Biochemist: The target is a bacterial (S)-ureidoglycine aminohydrolase cupin domain-containing protein: MATLVLLPGEKYREFNQGGLALTLSAIEAVSLDHVLLDDDPINRDWIIFGTPVARSAQWSASKDGTTTTHVWDCTKGRFRWYFHADEIVHIIEGSVTVQGDGIAKRTLGVGDAALFRAGSWSEWEVEEYVRKHAILSSPLHPTVSFGVRAARRIARVFRPKAK

The starting binder is an antibody Fv: VH: QVQLVQSGAEVKKPGASVKVSCKASGYTFTDHIIHWVRQAPGQGLEWMGWIDPDKGETNYAQKVQGRVTMTADTSTSTAYMDLRSLRSDDTAVYYCARYDVPRSLDVWGQGTTVTVSS VL: DIVMTQTPLSLSVTPGQPASISCKSSQSLVDEDGIIFLYWYLQKPGQPPQLLIYEVSKRASGVPDRFSGSGSGTDFTLKISRVEAEDVGIYYCMQSRYNIYTFGQGTKVEIK

The predicted pose of the binder on its target:
Amino acid sequence: MATLVLLPGEKYREFNQGGLALTLSAIEAVSLDHVLLDDDPINRDWIIFGTPVARSAQWSASKDGTTTTHVWDCTKGRFRWYFHADEIVHIIEGSVTVQGDGIAKRTLGVGDAALFRAGSWSEWEVEEYVRKHAILSSPLHPTVSFGVRAARRIARVFRPKAK
Amino acid sequence: QVQLVQSGAEVKKPGASVKVSCKASGYTFTDHIIHWVRQAPGQGLEWMGWIDPDKGETNYAQKVQGRVTMTADTSTSTAYMDLRSLRSDDTAVYYCARYDVPRSLDVWGQGTTVTVSS
Amino acid sequence: DIVMTQTPLSLSVTPGQPASISCKSSQSLVDEDGIIFLYWYLQKPGQPPQLLIYEVSKRASGVPDRFSGSGSGTDFTLKISRVEAEDVGIYYCMQSRYNIYTFGQGTKVEIK
Repeated sequence: MATLVLLPGEKYREFNQGGLALTLSAIEAVSLDHVLLDDDPINRDWIIFGTPVARSAQWSASKDGTTTTHVWDCTKGRFRWYFHADEIVHIIEGSVTVQGDGIAKRTLGVGDAALFRAGSWSEWEVEEYVRKHAILSSPLHPTVSFGVRAARRIARVFRPKAK
Repeated sequence: QVQLVQSGAEVKKPGASVKVSCKASGYTFTDHIIHWVRQAPGQGLEWMGWIDPDKGETNYAQKVQGRVTMTADTSTSTAYMDLRSLRSDDTAVYYCARYDVPRSLDVWGQGTTVTVSS
Repeated sequence: DIVMTQTPLSLSVTPGQPASISCKSSQSLVDEDGIIFLYWYLQKPGQPPQLLIYEVSKRASGVPDRFSGSGSGTDFTLKISRVEAEDVGIYYCMQSRYNIYTFGQGTKVEIK
């Protein structure tokens, strides 16, 4: 579960129709290594070996909620993970070794990134500790995705020059 | 191809031990857990446990816990299953199998017949 | 341990006709994230088992589309739409919940 961090200058009254006390600012920014994490136990069926202790926090979401951003950490263990959404991972501390369907093991350390596609499994092995930034993006239904892509083409035609 | 080749048949007396080998080829041995599964004559399949050859970590089925040791030699890409204090009901064909996510046990060795008789 | 019960234990089929094998688990095979840990294997005479179906309904590489799997919860089915001579052998369901592996007792399929 992610903790929303209030930034300087955030206006508490902008949505105060009917008593809403908190508004989202145009910019949400955090120091990823300072995001406070809550317990987020790994699915017991996914644990292969060890007693990995995992924690997470969501720190932001897109306006429509289809994209969320998280910090996650985990202690020593080996487990498998099923991805319900596309997940883009940046390693910010420690390391993890990952392996997917048809993909040989690869160790990801600080500065490394990976995309884990929705609908896939991977195996994860943590030697000591890992902390990651993760961006989860739920795939749109094909009909909705087609409509969005079509709208973007139309917008490009009427605005051929970017700012 | 991915291949698992096991050692030959063994005949043992009750109380003895047996060590079955499983040599892997066609893939990176340390990337995959190796499982052991046995099949008594005319019976179904029974899971015995697995070994992670990268770290030497193991998980044994409760029925054989305390009598089995699974090991791996990464220099020869070979997994071993050592079953001690043999009983007549340990007579079976012993298989090694490779674990691969998400398909589980996707490649099996040819089997090793172990006969325990007095 | 989760007990896997197959029915029938033996099945004699005329070539080209369908076959259906039931597998029932003593506990749900669906985890808290909706993943189902159910697999099907075929052991042909004199051979080790080979994977047919993983995650209930997904065919392993090289498995013909006449094989299909279905089910959820505790009840699962393997169907062969048209049995061929090469399909003879013993079929096993397997589950792997909680990193413990158990097999059904097997269903022998033969051509009459």

Where do they meet?

Structural biologist: All structures and outcomes here are computational estimates, with nothing measured. H: and L: mark the binder's heavy and light chains, numbered sequentially; target residues have no prefix. The light chain covers N43 through W46, while the heavy chain meets I48, F49 and a charged surface including R78, R80, D101, K105 and E125. Both touch W121.

Biochemist: With that design as the template, what do L:D33F and L:Y98H do?

Structural biologist: Predicted binding is sharply reduced. In the template, L:D33 hydrogen-bonds to N43 and rests against W46, while L:Y98 lies against R44 and D45. The mutant has no reliable placement, so neither new ring can be singled out.

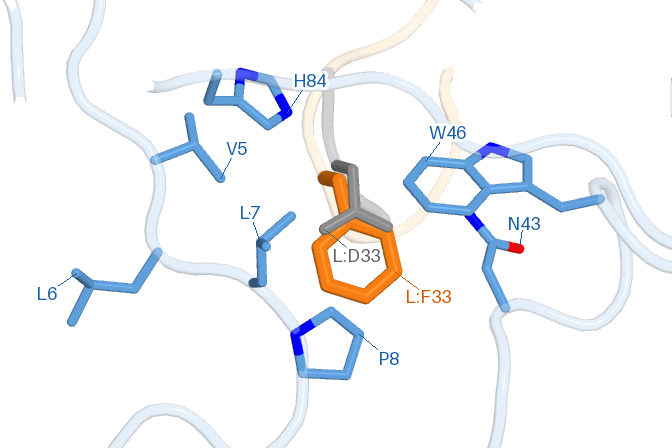
L:D33F, with the old side chain gray, the new one orange, and target residues including N43, W46 and H84 blue. Throughout, dashed lines are the polar contacts of just the one model drawn; some don't hold up in repeat predictions, and the text doesn't count them.

Biochemist: What about H:D31Y with L:D33G?

Structural biologist: That mutant underperforms badly in silico. H:D31 normally touches K105, and its backbone hydrogen-bonds to Q99. Tyrosine removes a negative charge near that lysine, and glycine removes the side chain meeting N43 and W46. Either could matter, but the new contacts are uncertain.

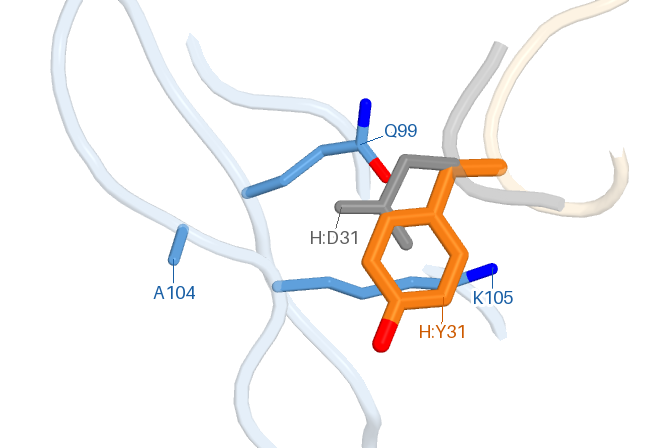
H:D31Y beside target Q99, A104 and K105.

Biochemist: And H:K55Y, L:D33E and L:N99K together?

Structural biologist: They are predicted to destabilize the complex greatly. Tyrosine cannot keep the H:K55 salt bridge to E127. The longer side chains may also disturb hydrogen bonds from L:D33 to N43 and from L:N99 to the I48 backbone, though no dependable structure confirms this.

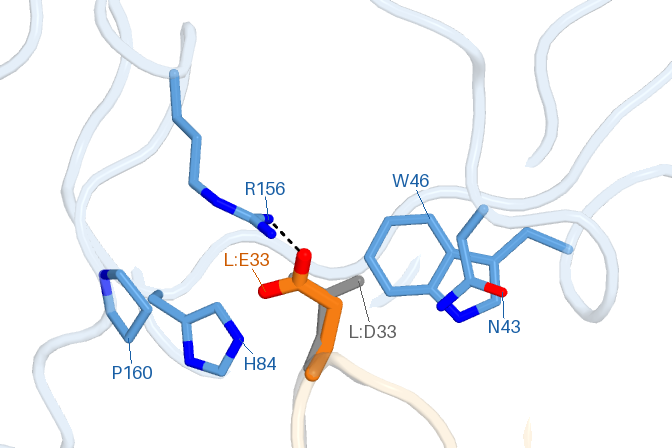
L:D33E with target N43, W46 and H84.

Biochemist: How do L:D31R and L:E32Q fare?

Structural biologist: Predicted binding is much reduced. L:D31 hydrogen-bonds to N43 and W46, and L:E32 touches N43. Arginine might seem a good partner for nearby D45, but may be too long for aspartate's place. Where the mutant sits is unresolved.

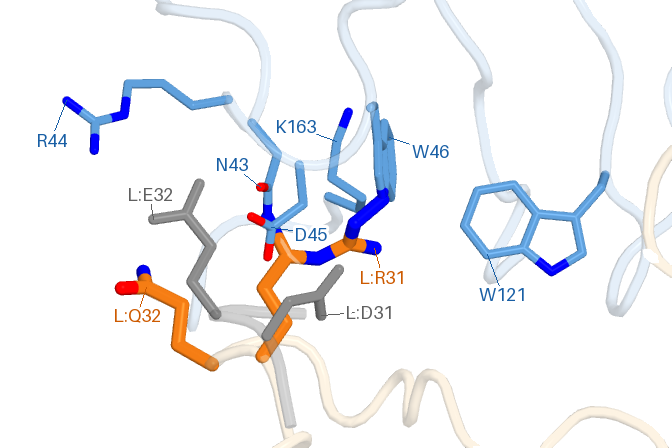
L:D31R and L:E32Q with target N43 through W46.

Biochemist: What happens with H:Y99H and L:E32A?

Structural biologist: The pair strongly underperforms in silico. Histidine may not reach R80, to which H:Y99 hydrogen-bonds, and alanine trims the side chain touching N43. I infer this from the template, since the mutant cannot be placed confidently.

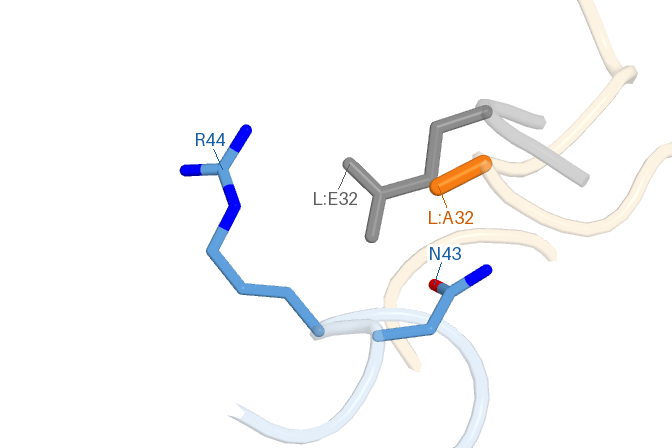
L:E32A laid onto the template's pose, near target N43 and R44.

Biochemist: Suppose the mutations are H:V101F, L:D33E and L:I35D?

Structural biologist: Predicted binding is again greatly reduced. H:V101 nestles against W121 and E123, and L:I35 against Y82 and W121. Phenylalanine may crowd the former site, aspartate brings charge to an aromatic patch, and L:E33 lengthens a hydrogen-bonding side chain. No trustworthy model separates these possibilities.

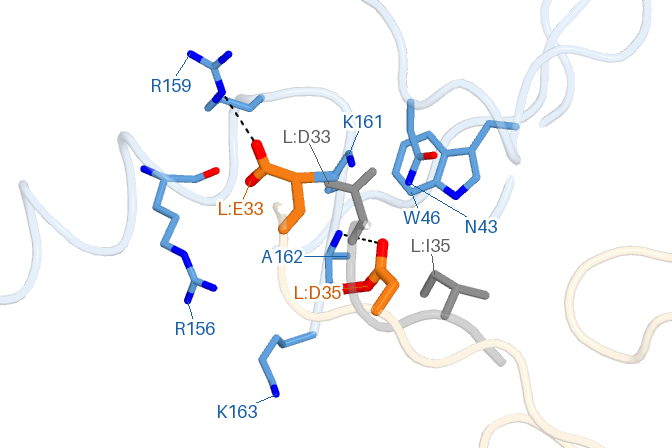
L:D33E and L:I35D with target residues including N43 and W46.

Biochemist: What about H:E57Y and H:D100N?

Structural biologist: Predicted binding is improved, and this becomes the template. Both original acids sit near target acids: H:E57 near E125, H:D100 near D101. H:Y57 keeps the contact with F49 without the charge, while H:N100 hydrogen-bonds to D101. Less repulsion is a plausible explanation, although the two contributions cannot be separated.

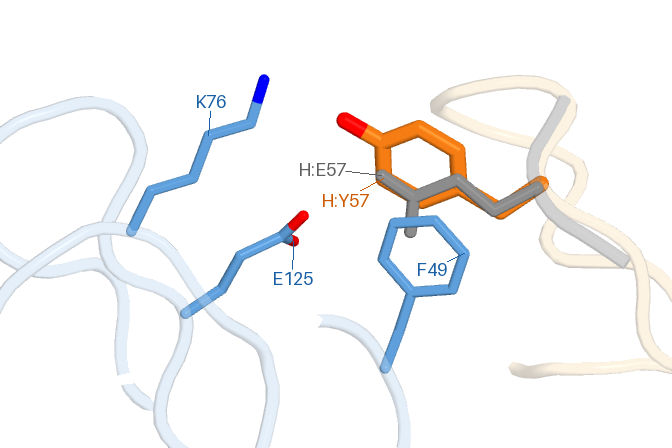
H:E57Y beside target F49, K76 and E125.

Biochemist: On that template, what do H:D31Y and L:N99V do?

Structural biologist: They are predicted to destabilize the complex severely. H:D31 engages Q99 and K105, and L:N99 hydrogen-bonds to the I48 backbone, which valine's side chain cannot do. No convincing arrangement emerges. Both mutants containing H:D31Y carry another mutation, so its own cost is unknown.

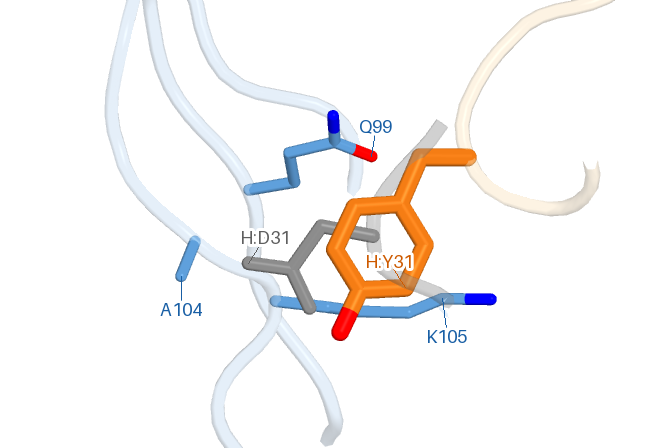
H:D31Y with target Q99, A104 and K105.

Biochemist: And H:D54G, L:F37R and L:Y98N?

Structural biologist: This mutant underperforms by a wide margin in silico. Glycine forfeits the H:D54 salt bridge to K105. Two rings touching D45 also disappear, and arginine introduces positive charge where L:F37 meets R80. These are plausible costs, but the resulting geometry is unclear.

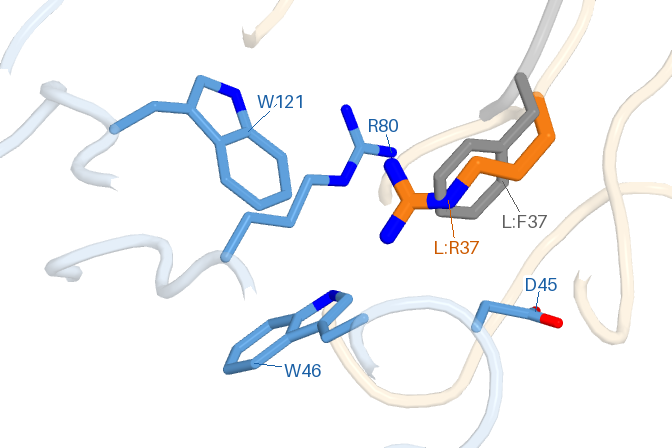
L:F37R among target D45, W46, R80 and W121.

Biochemist: How about H:I33L with H:Y57N?

Structural biologist: Predicted binding is essentially unchanged, so the template stays. H:I33 rests on R78, whereas leucine only grazes I48 and R78. Asparagine still contacts F49, suggesting that H:57 need not be aromatic, unless the mutations offset each other.

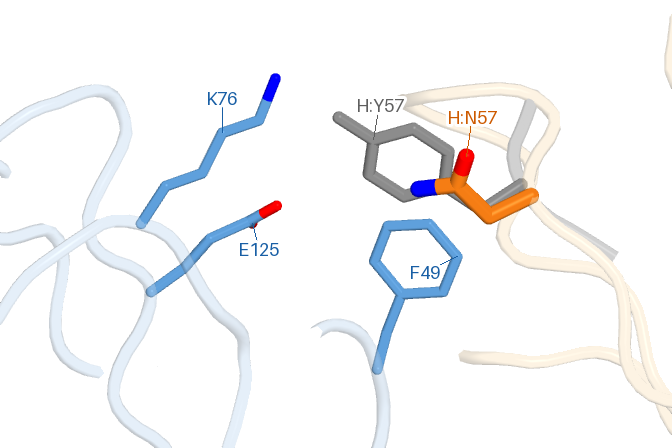
H:Y57N beside target F49, K76 and E125.

Biochemist: What follows from H:I33Y and L:E32L?

Structural biologist: Predicted binding is steeply reduced. Tyrosine may be too bulky where isoleucine meets R78, and leucine puts a hydrophobic group beside polar N43. Without a credible placement, both explanations remain tentative.

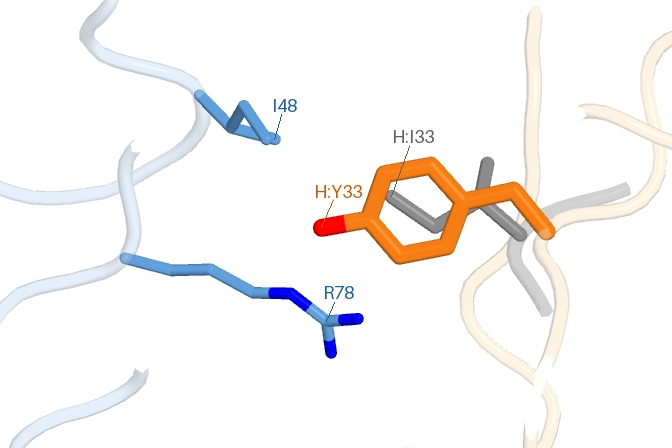
H:I33Y near target I48 and R78.

Biochemist: What about H:P102T, L:D33Y and L:F37Y?

Structural biologist: Together they are predicted to stabilize the complex, and all enter the template. H:T102 keeps proline's contact with W121 but not D101, while neighboring H:V101 gains a backbone hydrogen bond to R80. L:Y33 lies against N43 and W46, giving up aspartate's hydrogen bond, so that acid is dispensable here. L:Y37 still touches D45, and its added hydroxyl hydrogen-bonds to W46 as L:D31 loses its own bond there. No single mutation can take the credit.

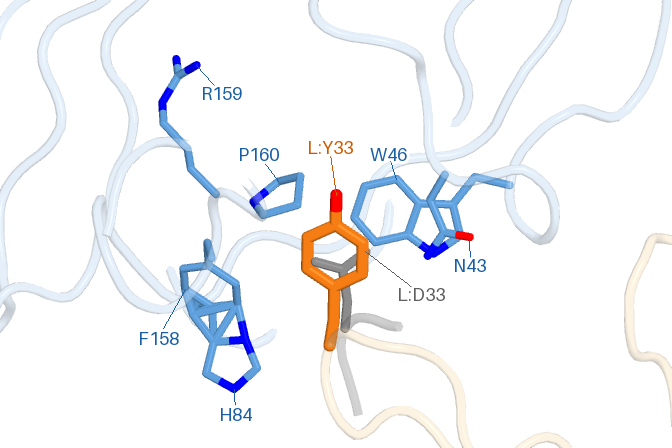
L:D33Y with target N43, W46 and H84.

Biochemist: How do H:Y57W and H:T102K fare?

Structural biologist: They underperform the template in silico. Tryptophan reaches beyond F49 to K76, G77 and R78, and lysine trades the W121 contact for a salt bridge to D101. However, H:N100 loses its hydrogen bond to D101, and H:Y99 switches from R80 to E123. The new contacts may not repay those displaced.

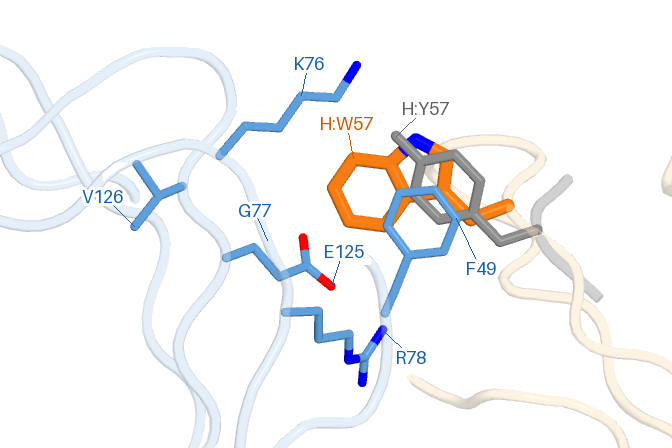
H:Y57W among target F49, K76, G77 and R78.

Biochemist: And H:I33L with H:S104Q?

Structural biologist: This mutant outperforms the template in silico and replaces it. Leucine only brushes I48 and R78, and glutamine just reaches R80, where serine has no steady target contact. H:Y99 loses its hydrogen bond to R80, so the contacts do not explain the gain. The earlier H:I33L mutant differs elsewhere and isolates neither mutation.

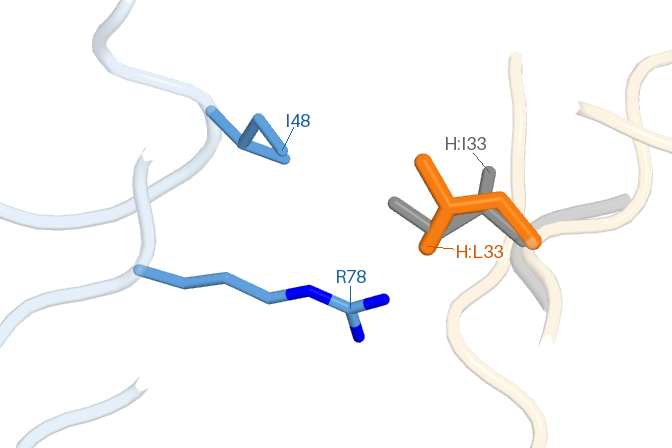
H:I33L near target I48 and R78.

Biochemist: What do H:D31S and H:V101Y do?

Structural biologist: Predicted binding is reduced. Serine preserves the contacts with Q99 and K105, though without aspartate's charge. Tyrosine keeps valine's contacts with R80, W121 and E123 and adds hydrogen bonds to G100 and D101, but H:N100 loses its bond to D101. Competition for that acid, or weaker attraction to K105, may be responsible.

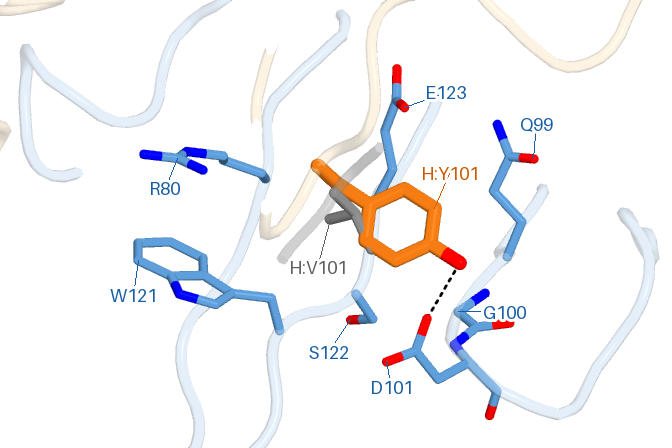
H:V101Y among target R80, G100, D101, W121 and E123.

Biochemist: What about H:L33V with H:D54L?

Structural biologist: They are predicted to destabilize the complex markedly. Valine retains only a glancing contact with R78, and H:L54 scarcely reaches K105, aspartate's salt-bridge partner. Losing that bridge may outweigh any relief of repulsion from E125. This fits the H:D54G mutant too, although neither isolates the position.

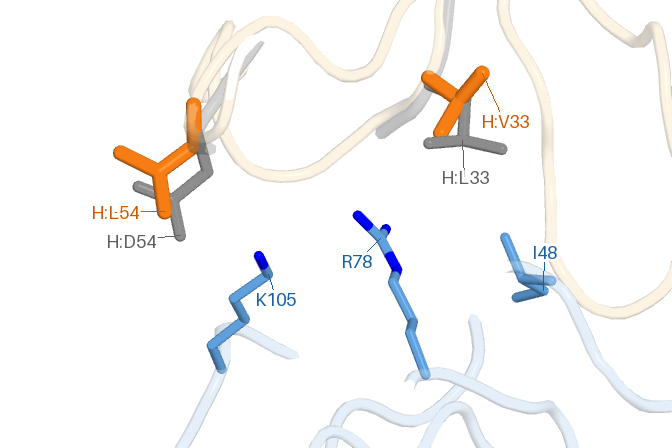
H:D54L and H:L33V with target I48, R78 and K105.

Biochemist: Which design is best overall?

Structural biologist: The one carrying H:I33L, H:E57Y, H:D100N, H:P102T, H:S104Q, L:D33Y and L:F37Y. Its predicted binding is greatly improved over the start, and its interface is confidently modelled: VH: QVQLVQSGAEVKKPGASVKVSCKASGYTFTDHLIHWVRQAPGQGLEWMGWIDPDKGYTNYAQKVQGRVTMTADTSTSTAYMDLRSLRSDDTAVYYCARYNVTRQLDVWGQGTTVTVSS VL: DIVMTQTPLSLSVTPGQPASISCKSSQSLVDEYGIIYLYWYLQKPGQPPQLLIYEVSKRASGVPDRFSGSGSGTDFTLKISRVEAEDVGIYYCMQSRYNIYTFGQGTKVEIK

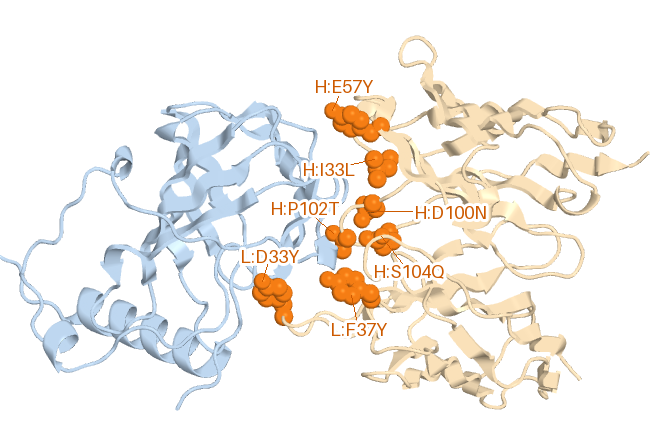
The final complex, target pale blue and binder pale orange, with side chains differing from the start as orange spheres.

Biochemist: So what does this target want from a binder?

Structural biologist: The predictions favor locally matched charges: acids at H:52 and H:54 for R78 and K105, and bases at H:55 for E125 and E127, H:103 for D101, and L:97 for D45. They favor neutral side chains at H:57, against F49, and H:100, hydrogen-bonding to D101.

Around W121, they favor compact side chains such as H:V101, H:T102 and L:I35. Along N43 through W46, they favor tyrosines at L:33, L:37 and L:98, with L:D31 hydrogen-bonding to N43.

They argue against removing the H:54 acid, placing large rings at H:101, adding charge at L:35 or L:37, and gaining contacts at the expense of the H:N100 hydrogen bond. Because every mutant combines mutations, each of these preferences remains an inference.